The target is a DUF6036 domain-containing protein from Bacillota, and the sequence used may be just one domain of it.

Target sequence: MIFNKENILKTLNKYNFDSQNYIVISGAALVLQNVKEYTSDIDITVSNELYNQLLKKYSCTFEKEIENYNVWFIDNIINFSNHYYEKIEYIELFGYKVQTIKSVLKLKKQLNRSKDKKDIQHIMDFYKDTDEVK

The binder is a nanobody, which starts as: QVQLQESGGGLVQAGGSLRLSCAASGRTSSIYATGWYRQAPGKERELVATILRSGRTNYADSVRGRFTIARDNAKNTVYLQMNSLNPEDTAVYYCNAQVLRSGELTVASYWGQGTQVTVSS

Structure prediction before any mutation:
Amino acid sequence: MIFNKENILKTLNKYNFDSQNYIVISGAALVLQNVKEYTSDIDITVSNELYNQLLKKYSCTFEKEIENYNVWFIDNIINFSNHYYEKIEYIELFGYKVQTIKSVLKLKKQLNRSKDKKDIQHIMDFYKDTDEVK
Amino acid sequence: QVQLQESGGGLVQAGGSLRLSCAASGRTSSIYATGWYRQAPGKERELVATILRSGRTNYADSVRGRFTIARDNAKNTVYLQMNSLNPEDTAVYYCNAQVLRSGELTVASYWGQGTQVTVSS
């Protein structure tokens, strides 16, 4: 399944999680900021409070463990964990907290995963395009 | 430090047309994306159309084929041509500009005050 900006906004509205208790991150954050057009899921990092609420309310599917934090799916659409929630740099956009492009780039470079190469390239192209218009 | 002013809203009969304008002033050279959003009573604000600095456009499914977004760089103005209007298009329409500060990769977003569009049946 792939999501553009319209799909992400409609999906977040549909689930209606408390917007003050999560941050949209990674690929979804890049789509909301027009860095790329599509993402494969909607990644969020959540407060410990929302984390526990989501596990209680939904039949979450375990995806993986990262640095002793569990990562879950809701409906194969929302990917969430409470990893990094207190440390992620964000802006407020469209009524949601959204990870900054700078923060996404930094984290993806630190993780150095092959799957992140396309997003890093999208970010570098985006920066280059906006700089040249000046 | 971008200011946006919408205009062109009003009352129109179903099947009619309106053209909305979003005039930008201030540091307009930093704008990399301009968009129209709308909010009907009791609903969340939703994306209608965007135009990037490159000229690339995107439209919500509900308006594709009926609405056209365009930019006049000489006037620092983005237009939304709305054709074949129906009552479900009734909303306050807001202009949004996304600004990128070079070298920081930090996005700022600016909103206009909104302009009312009312489509009567």
């Amino acid at each position: 399944m792939i999501f553009n900006k319209e799909n992400i906004l409609k999906t977040l509205n549909k689930y209606n999680f408390d917007s003050q208790n999560y941050i949209v991150i990674s690929g979804a954050a890049l789509v909301l900021q027009n860095v790329k057009e599509y993402t494969s899921d909607i990644d969020i990092t959540v407060s410990n409070e929302l984390y526990n609420q989501l596990l209680k309310k939904y039949s979450c599917t375990f995806e993986k463990e990262i640095e002793n934090y569990n990562v879950w799916f809701i409906d194969n659409i929302i990917n969430f964990s409470n990893h990094y929630y207190e440390k992620i740099e964000y802006i407020e956009l469209f009524g949601y907290k959204v990870q900054t492009i700078k923060s996404v780039l930094k984290l993806k470079k630190q993780l150095n995963r092959s799957k992140d190469k396309k997003d890093i390239q999208h970010i570098m192209d985006f920066y280059k395009d906006t700089d040249e218009v000046k | 430090q971008v200011q946006l002013q919408e205009s062109g809203g009003g009352l129109v009969q179903a099947g009619g047309s309106l053209r909305l304008s979003c005039a930008a002033s201030g540091r307009t050279s930093s704008i990399y994306a301009t968009g129209w959003y709308r909010q009907a009573p009791g609903k969340e604000r939703e994306l209608v159309a965007t135009i990037l600095r490159s000229g690339r456009t995107n439209y919500a499914d509900s308006v594709r084929g009926r609405f056209t977004i365009a930019r006049d760089n000489a006037k620092n103005t983005v237009y939304l041509q709305m054709n074949s209007l129906n009552p479900e298009d009734t909303a306050v329409y807001y202009c949004n500009a996304q600004v990128l500060r070079s070298g920081e990769l930090t996005v700022a977003s600016y909103w206009g005050q909104g302009t009312q569009v009312t489509v009567s049946s």

The target site spans helices (including K5, L32, Q33, K102, F126, Y127 and T130), a strand (I91 to L93) and loops (including N34, F94, D131 and E132). Numbering runs sequentially along each chain, with no antibody scheme. Every structure and outcome here is computed, not measured. Each mutant is made from the template, the best design so far. At first this is the starting nanobody, which has no reliable placement on the target.

Relative to the template, is the CDR2 mutant R53->F a tighter or a looser binder?

Prediction: Looser. Neither arginine nor phenylalanine gives a dependable pose, so contacts cannot explain the drop.

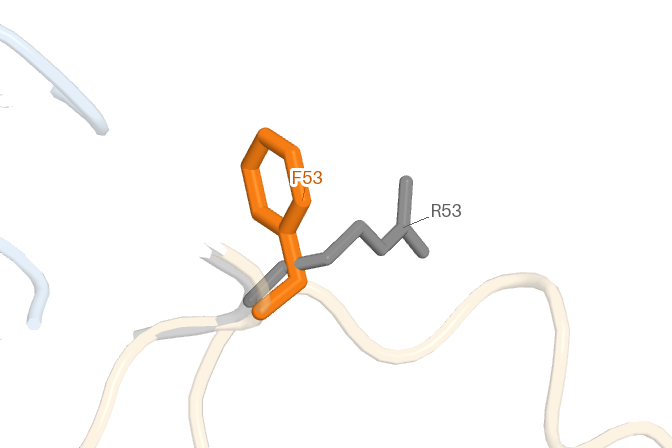
R53->F, with the old binder laid onto the new pose, the old side chain gray and the new orange; target residues, blue in close-ups, are too distant to appear. In every panel, a dashed line is a polar contact in that particular model; a bond that most other predictions lack is treated as absent in the text.

Would the mutant with S30->N in CDR1 and S109->T in CDR3 bind better or worse than the template?

Prediction: Worse. Its placement remains uncertain, and neither replacement can be blamed alone.

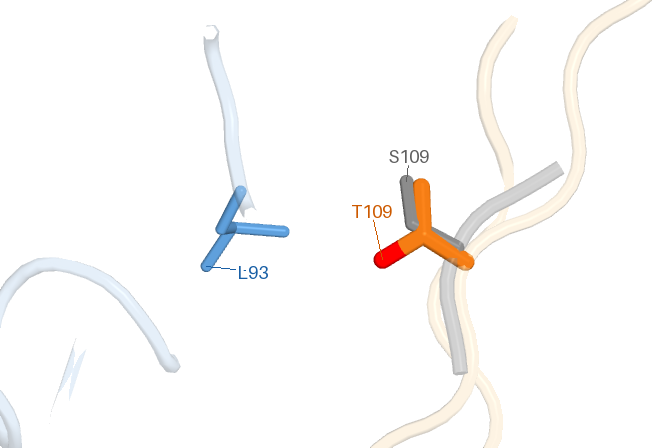
S109->T beside target L93.

Is the CDR3 mutant L100->F worth pursuing for binding?

Prediction: Yes, it is expected to bind far better. The nanobody now settles into a pose, with F100 against target F126, Y127 and T130. A broad ring probably fits this aromatic patch better than branched leucine does. This mutant becomes the template.

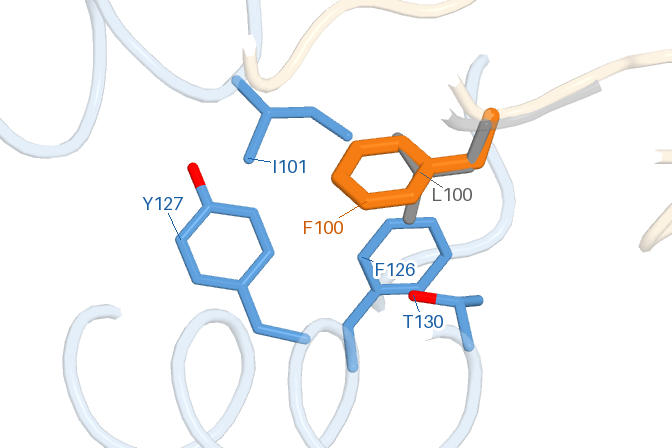
L100->F with target I101, F126, Y127 and T130.

Would F100->P leave the nanobody binding any differently from the template?

Prediction: Yes, far more weakly. The ring that rests on target F126, Y127 and T130 is gone, and so is the defined pose. Proline offers less surface and may also bend the loop. F100 stays.

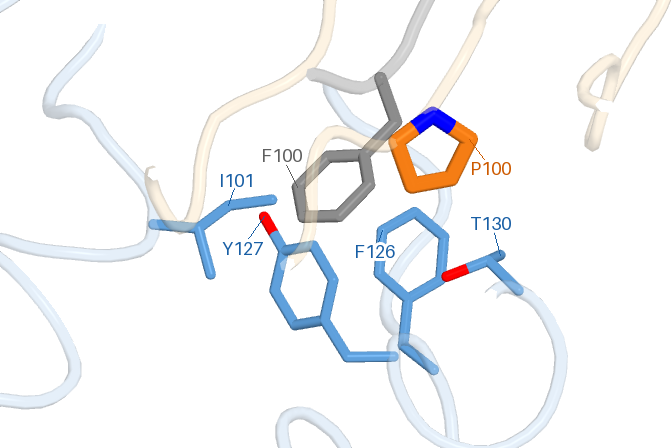
F100->P with target I101, F126, Y127 and T130.

Is N96->Y, at the base of CDR3, a tighter or a looser binder than the template?

Prediction: Far looser. Binder N96 only grazes target F94, yet with tyrosine no reliable pose remains. That light contact explains little, though the ring may simply lack room.

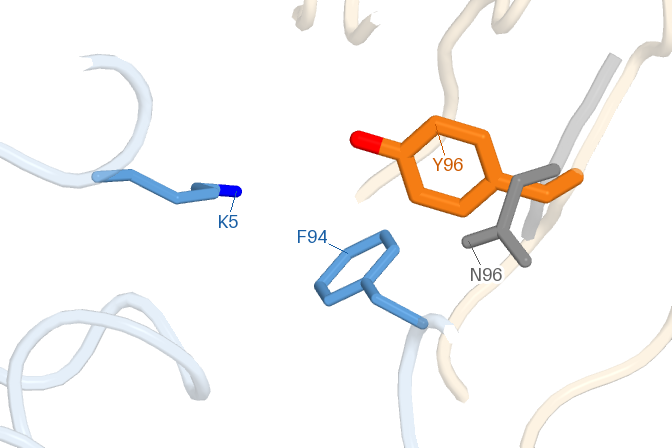
N96->Y near target K5 and F94.

Would the mutant combining S30->G and S109->E bind better or worse than the template?

Prediction: Far better. Where binder S109 only brushes target L93, E109 lies against it and hydrogen bonds to the backbone of target F94. Glutamate plausibly supplies both a carbon stem for packing and a carboxylate to accept the bond. Binder position 30 loses a faint contact with target V133, and binder L47 leaves target K5. The contacts point to E109, but the credit cannot be divided. Both replacements enter the template.

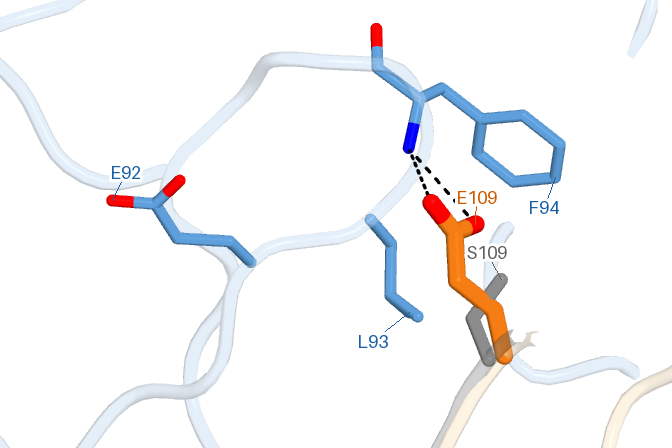
S109->E with target E92, L93 and F94.

Is the CDR2 mutant T50->Q worth pursuing?

Prediction: No, its modelled binding is far worse. Binder T50 skims target K5, and glutamine skims both K5 and N34. These slight contacts do not account for so large a loss.

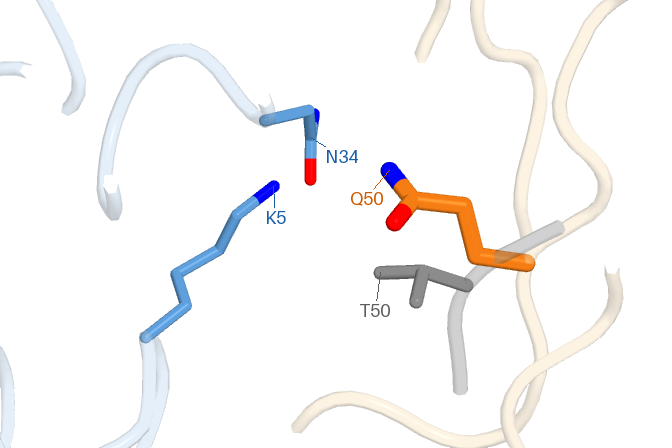
T50->Q near target K5 and N34.

Would E109->W change how strongly the nanobody binds?

Prediction: Yes, binding is expected to be far weaker. Glutamate's hold on target L93 and the F94 backbone gives way to an uncertain pose. Tryptophan lacks the carboxylate and may be too bulky here.

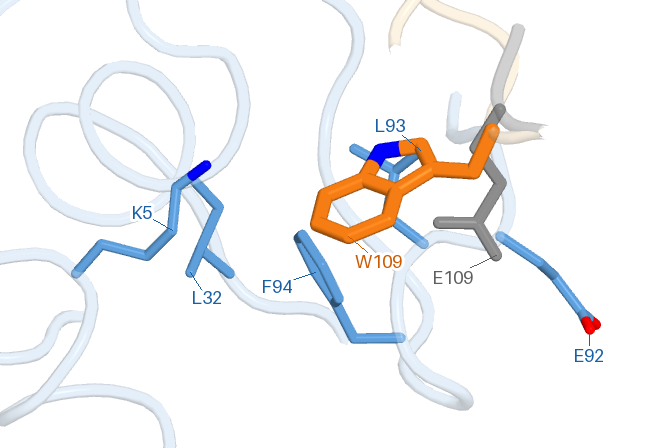
E109->W, laid onto the earlier design's pose, with target K5, L32, E92, L93 and F94.

Relative to the template, is the CDR3 mutant Q98->N a tighter or a looser binder?

Prediction: Far looser. Binder Q98 hydrogen bonds to target N34 and the backbone of target L32. Asparagine makes only glancing contact with target K5, N34, L93 and F94. Being a carbon shorter, it probably leaves its polar amide without partners.

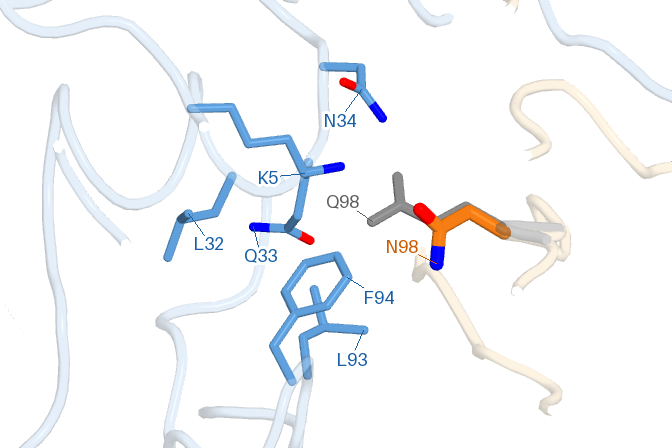
Q98->N among target K5, L32, Q33, N34, L93 and F94.

Would E109->V bind better or worse than the template?

Prediction: Far worse. Valine still rests on target L93 but loses the hydrogen bond to the F94 backbone, which suggests that packing alone is insufficient here. Binder Q98 also trades its bond to the target L32 backbone for one to target K5, and this may contribute. E109 stays.

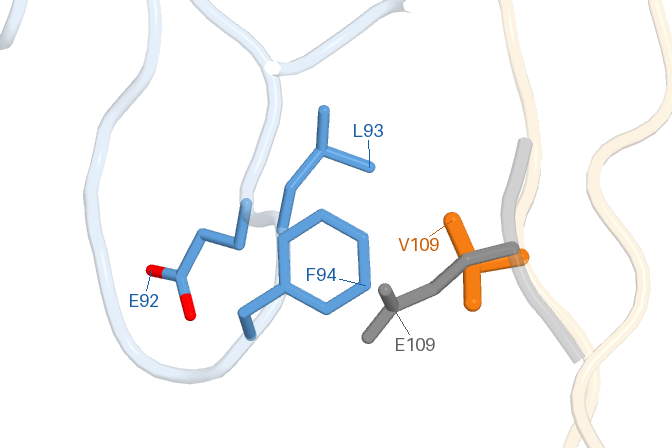
E109->V with target E92, L93 and F94.

Is Q98->L worth pursuing for binding?

Prediction: Yes, it is computed to bind better. Leucine gives up glutamine's hydrogen bonds to target L32 and N34 and packs against target Q33, while binder L47 shifts from target E6 back to K5. Leucine has about the reach of asparagine but no amide to satisfy, so nonpolar packing seems to more than repay the lost bonds. L98 joins the template.

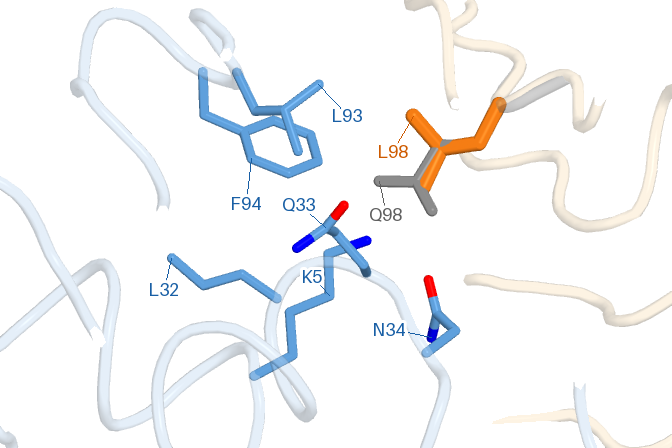
Q98->L among target K5, L32, Q33, N34, L93 and F94.

Would Y32->F in CDR1, together with Y59->W in CDR2, leave the nanobody binding any differently?

Prediction: Yes, more weakly. Binder F32 still lies on target F126 and T130, but without the hydroxyl it loses the hydrogen bond to the target Q33 backbone. Binder L98 also comes off Q33. Position 59 just brushes target E6 either way, so the hydroxyl is the likelier cause, though it is not tested alone.

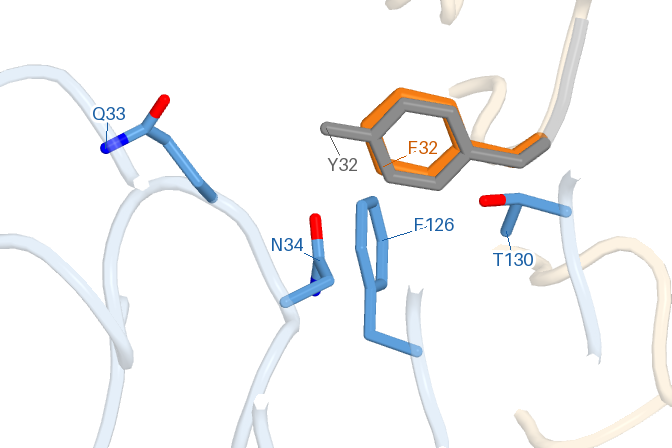
Y32->F with target Q33, N34, F126 and T130.

Is the CDR1 mutant with S29->N and Y32->H a tighter or a looser binder than the template?

Prediction: Far looser. Histidine keeps the bond to the target Q33 backbone and the contact with F126, but not that with T130. Binder position 29 merely moves its faint contact from target E132 to V133. Binder L98 and V107 lose their packing against target Q33 and I91, and new contacts by binder L47, F100 and L105 apparently fail to compensate. The smaller ring may reseat the interface, although S29->N could share the blame.

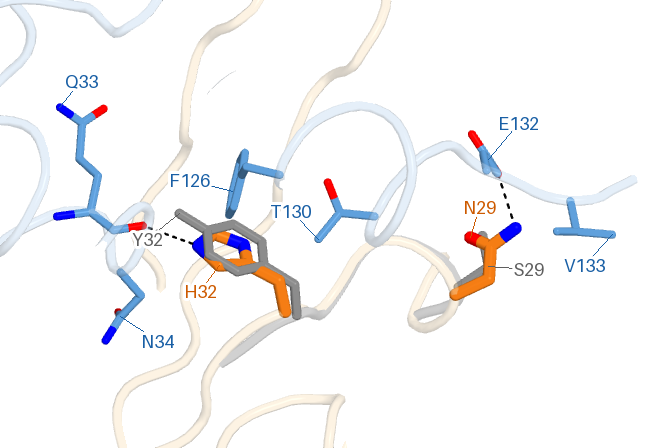
Y32->H and S29->N with target Q33, N34, F126, T130, E132 and V133.

Would Y32->T bind better or worse than the template?

Prediction: Far worse. Threonine keeps target T130 but loses F126 and the Q33 backbone bond. Binder L98 and V107 again lose their packing, while F100 and L105 gain contacts with target I101 and K102. This lone replacement suggests that tyrosine's ring and reach matter. Y32 stays.

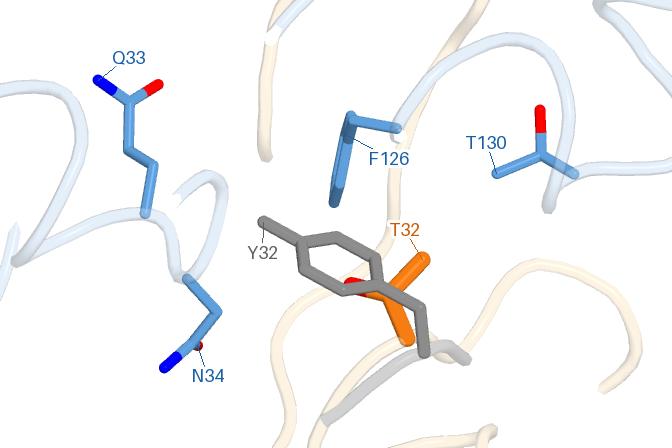
Y32->T with target Q33, N34, F126 and T130.

Is the CDR3 mutant G103->P worth pursuing?

Prediction: Not for binding, which is expected to stay about the same. Glycine hardly meets target E132, and proline makes no lasting contact. Binder F100 takes over from S102 in packing against target D131, and the backbone of binder E104 bonds to target K102. These shifts seem to balance, and the template keeps G103.

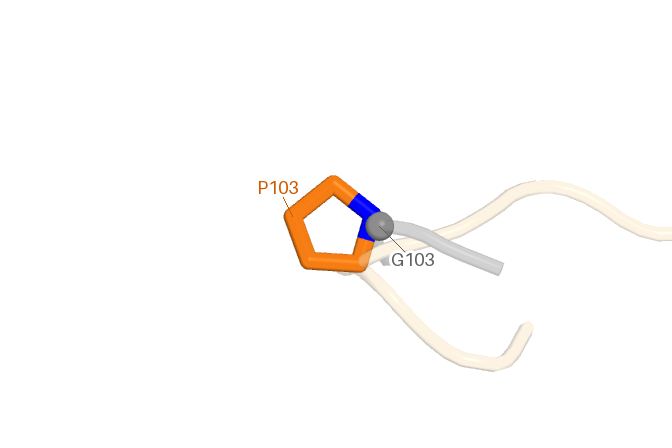
G103->P, with no target residue near enough to be drawn.

The best design carries S30->G, Q98->L, L100->F and S109->E. It has a confidently modelled interface and is predicted to bind far better than the start.

Final sequence: QVQLQESGGGLVQAGGSLRLSCAASGRTSGIYATGWYRQAPGKERELVATILRSGRTNYADSVRGRFTIARDNAKNTVYLQMNSLNPEDTAVYYCNALVFRSGELTVAEYWGQGTQVTVSS

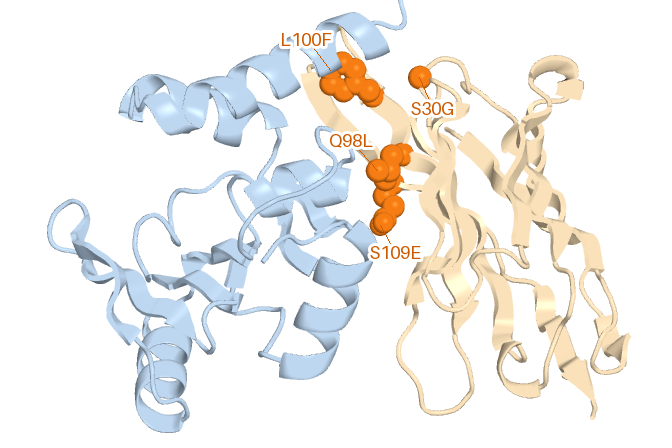
The whole final complex, with the target pale blue, the binder pale orange and side chains that differ from the start as orange spheres.

The predictions favor a binder with phenylalanine at 100 against target F126, Y127 and T130, and tyrosine at 32, sharing that patch while bonding to the target Q33 backbone. They favor nonpolar leucine at 98 against Q33, and glutamate at 109 to pack against target L93 and bond to the F94 backbone. Further modelled contacts, untested by replacement, include binder Y37 and W111 on target F94, L105 on target K102 and Y127, and V107 on target I91. The predictions disfavor proline or leucine at 100, a smaller side chain at 32, asparagine at 98, hydrophobic valine or tryptophan at 109, and the larger side chains tried at 50 and 96.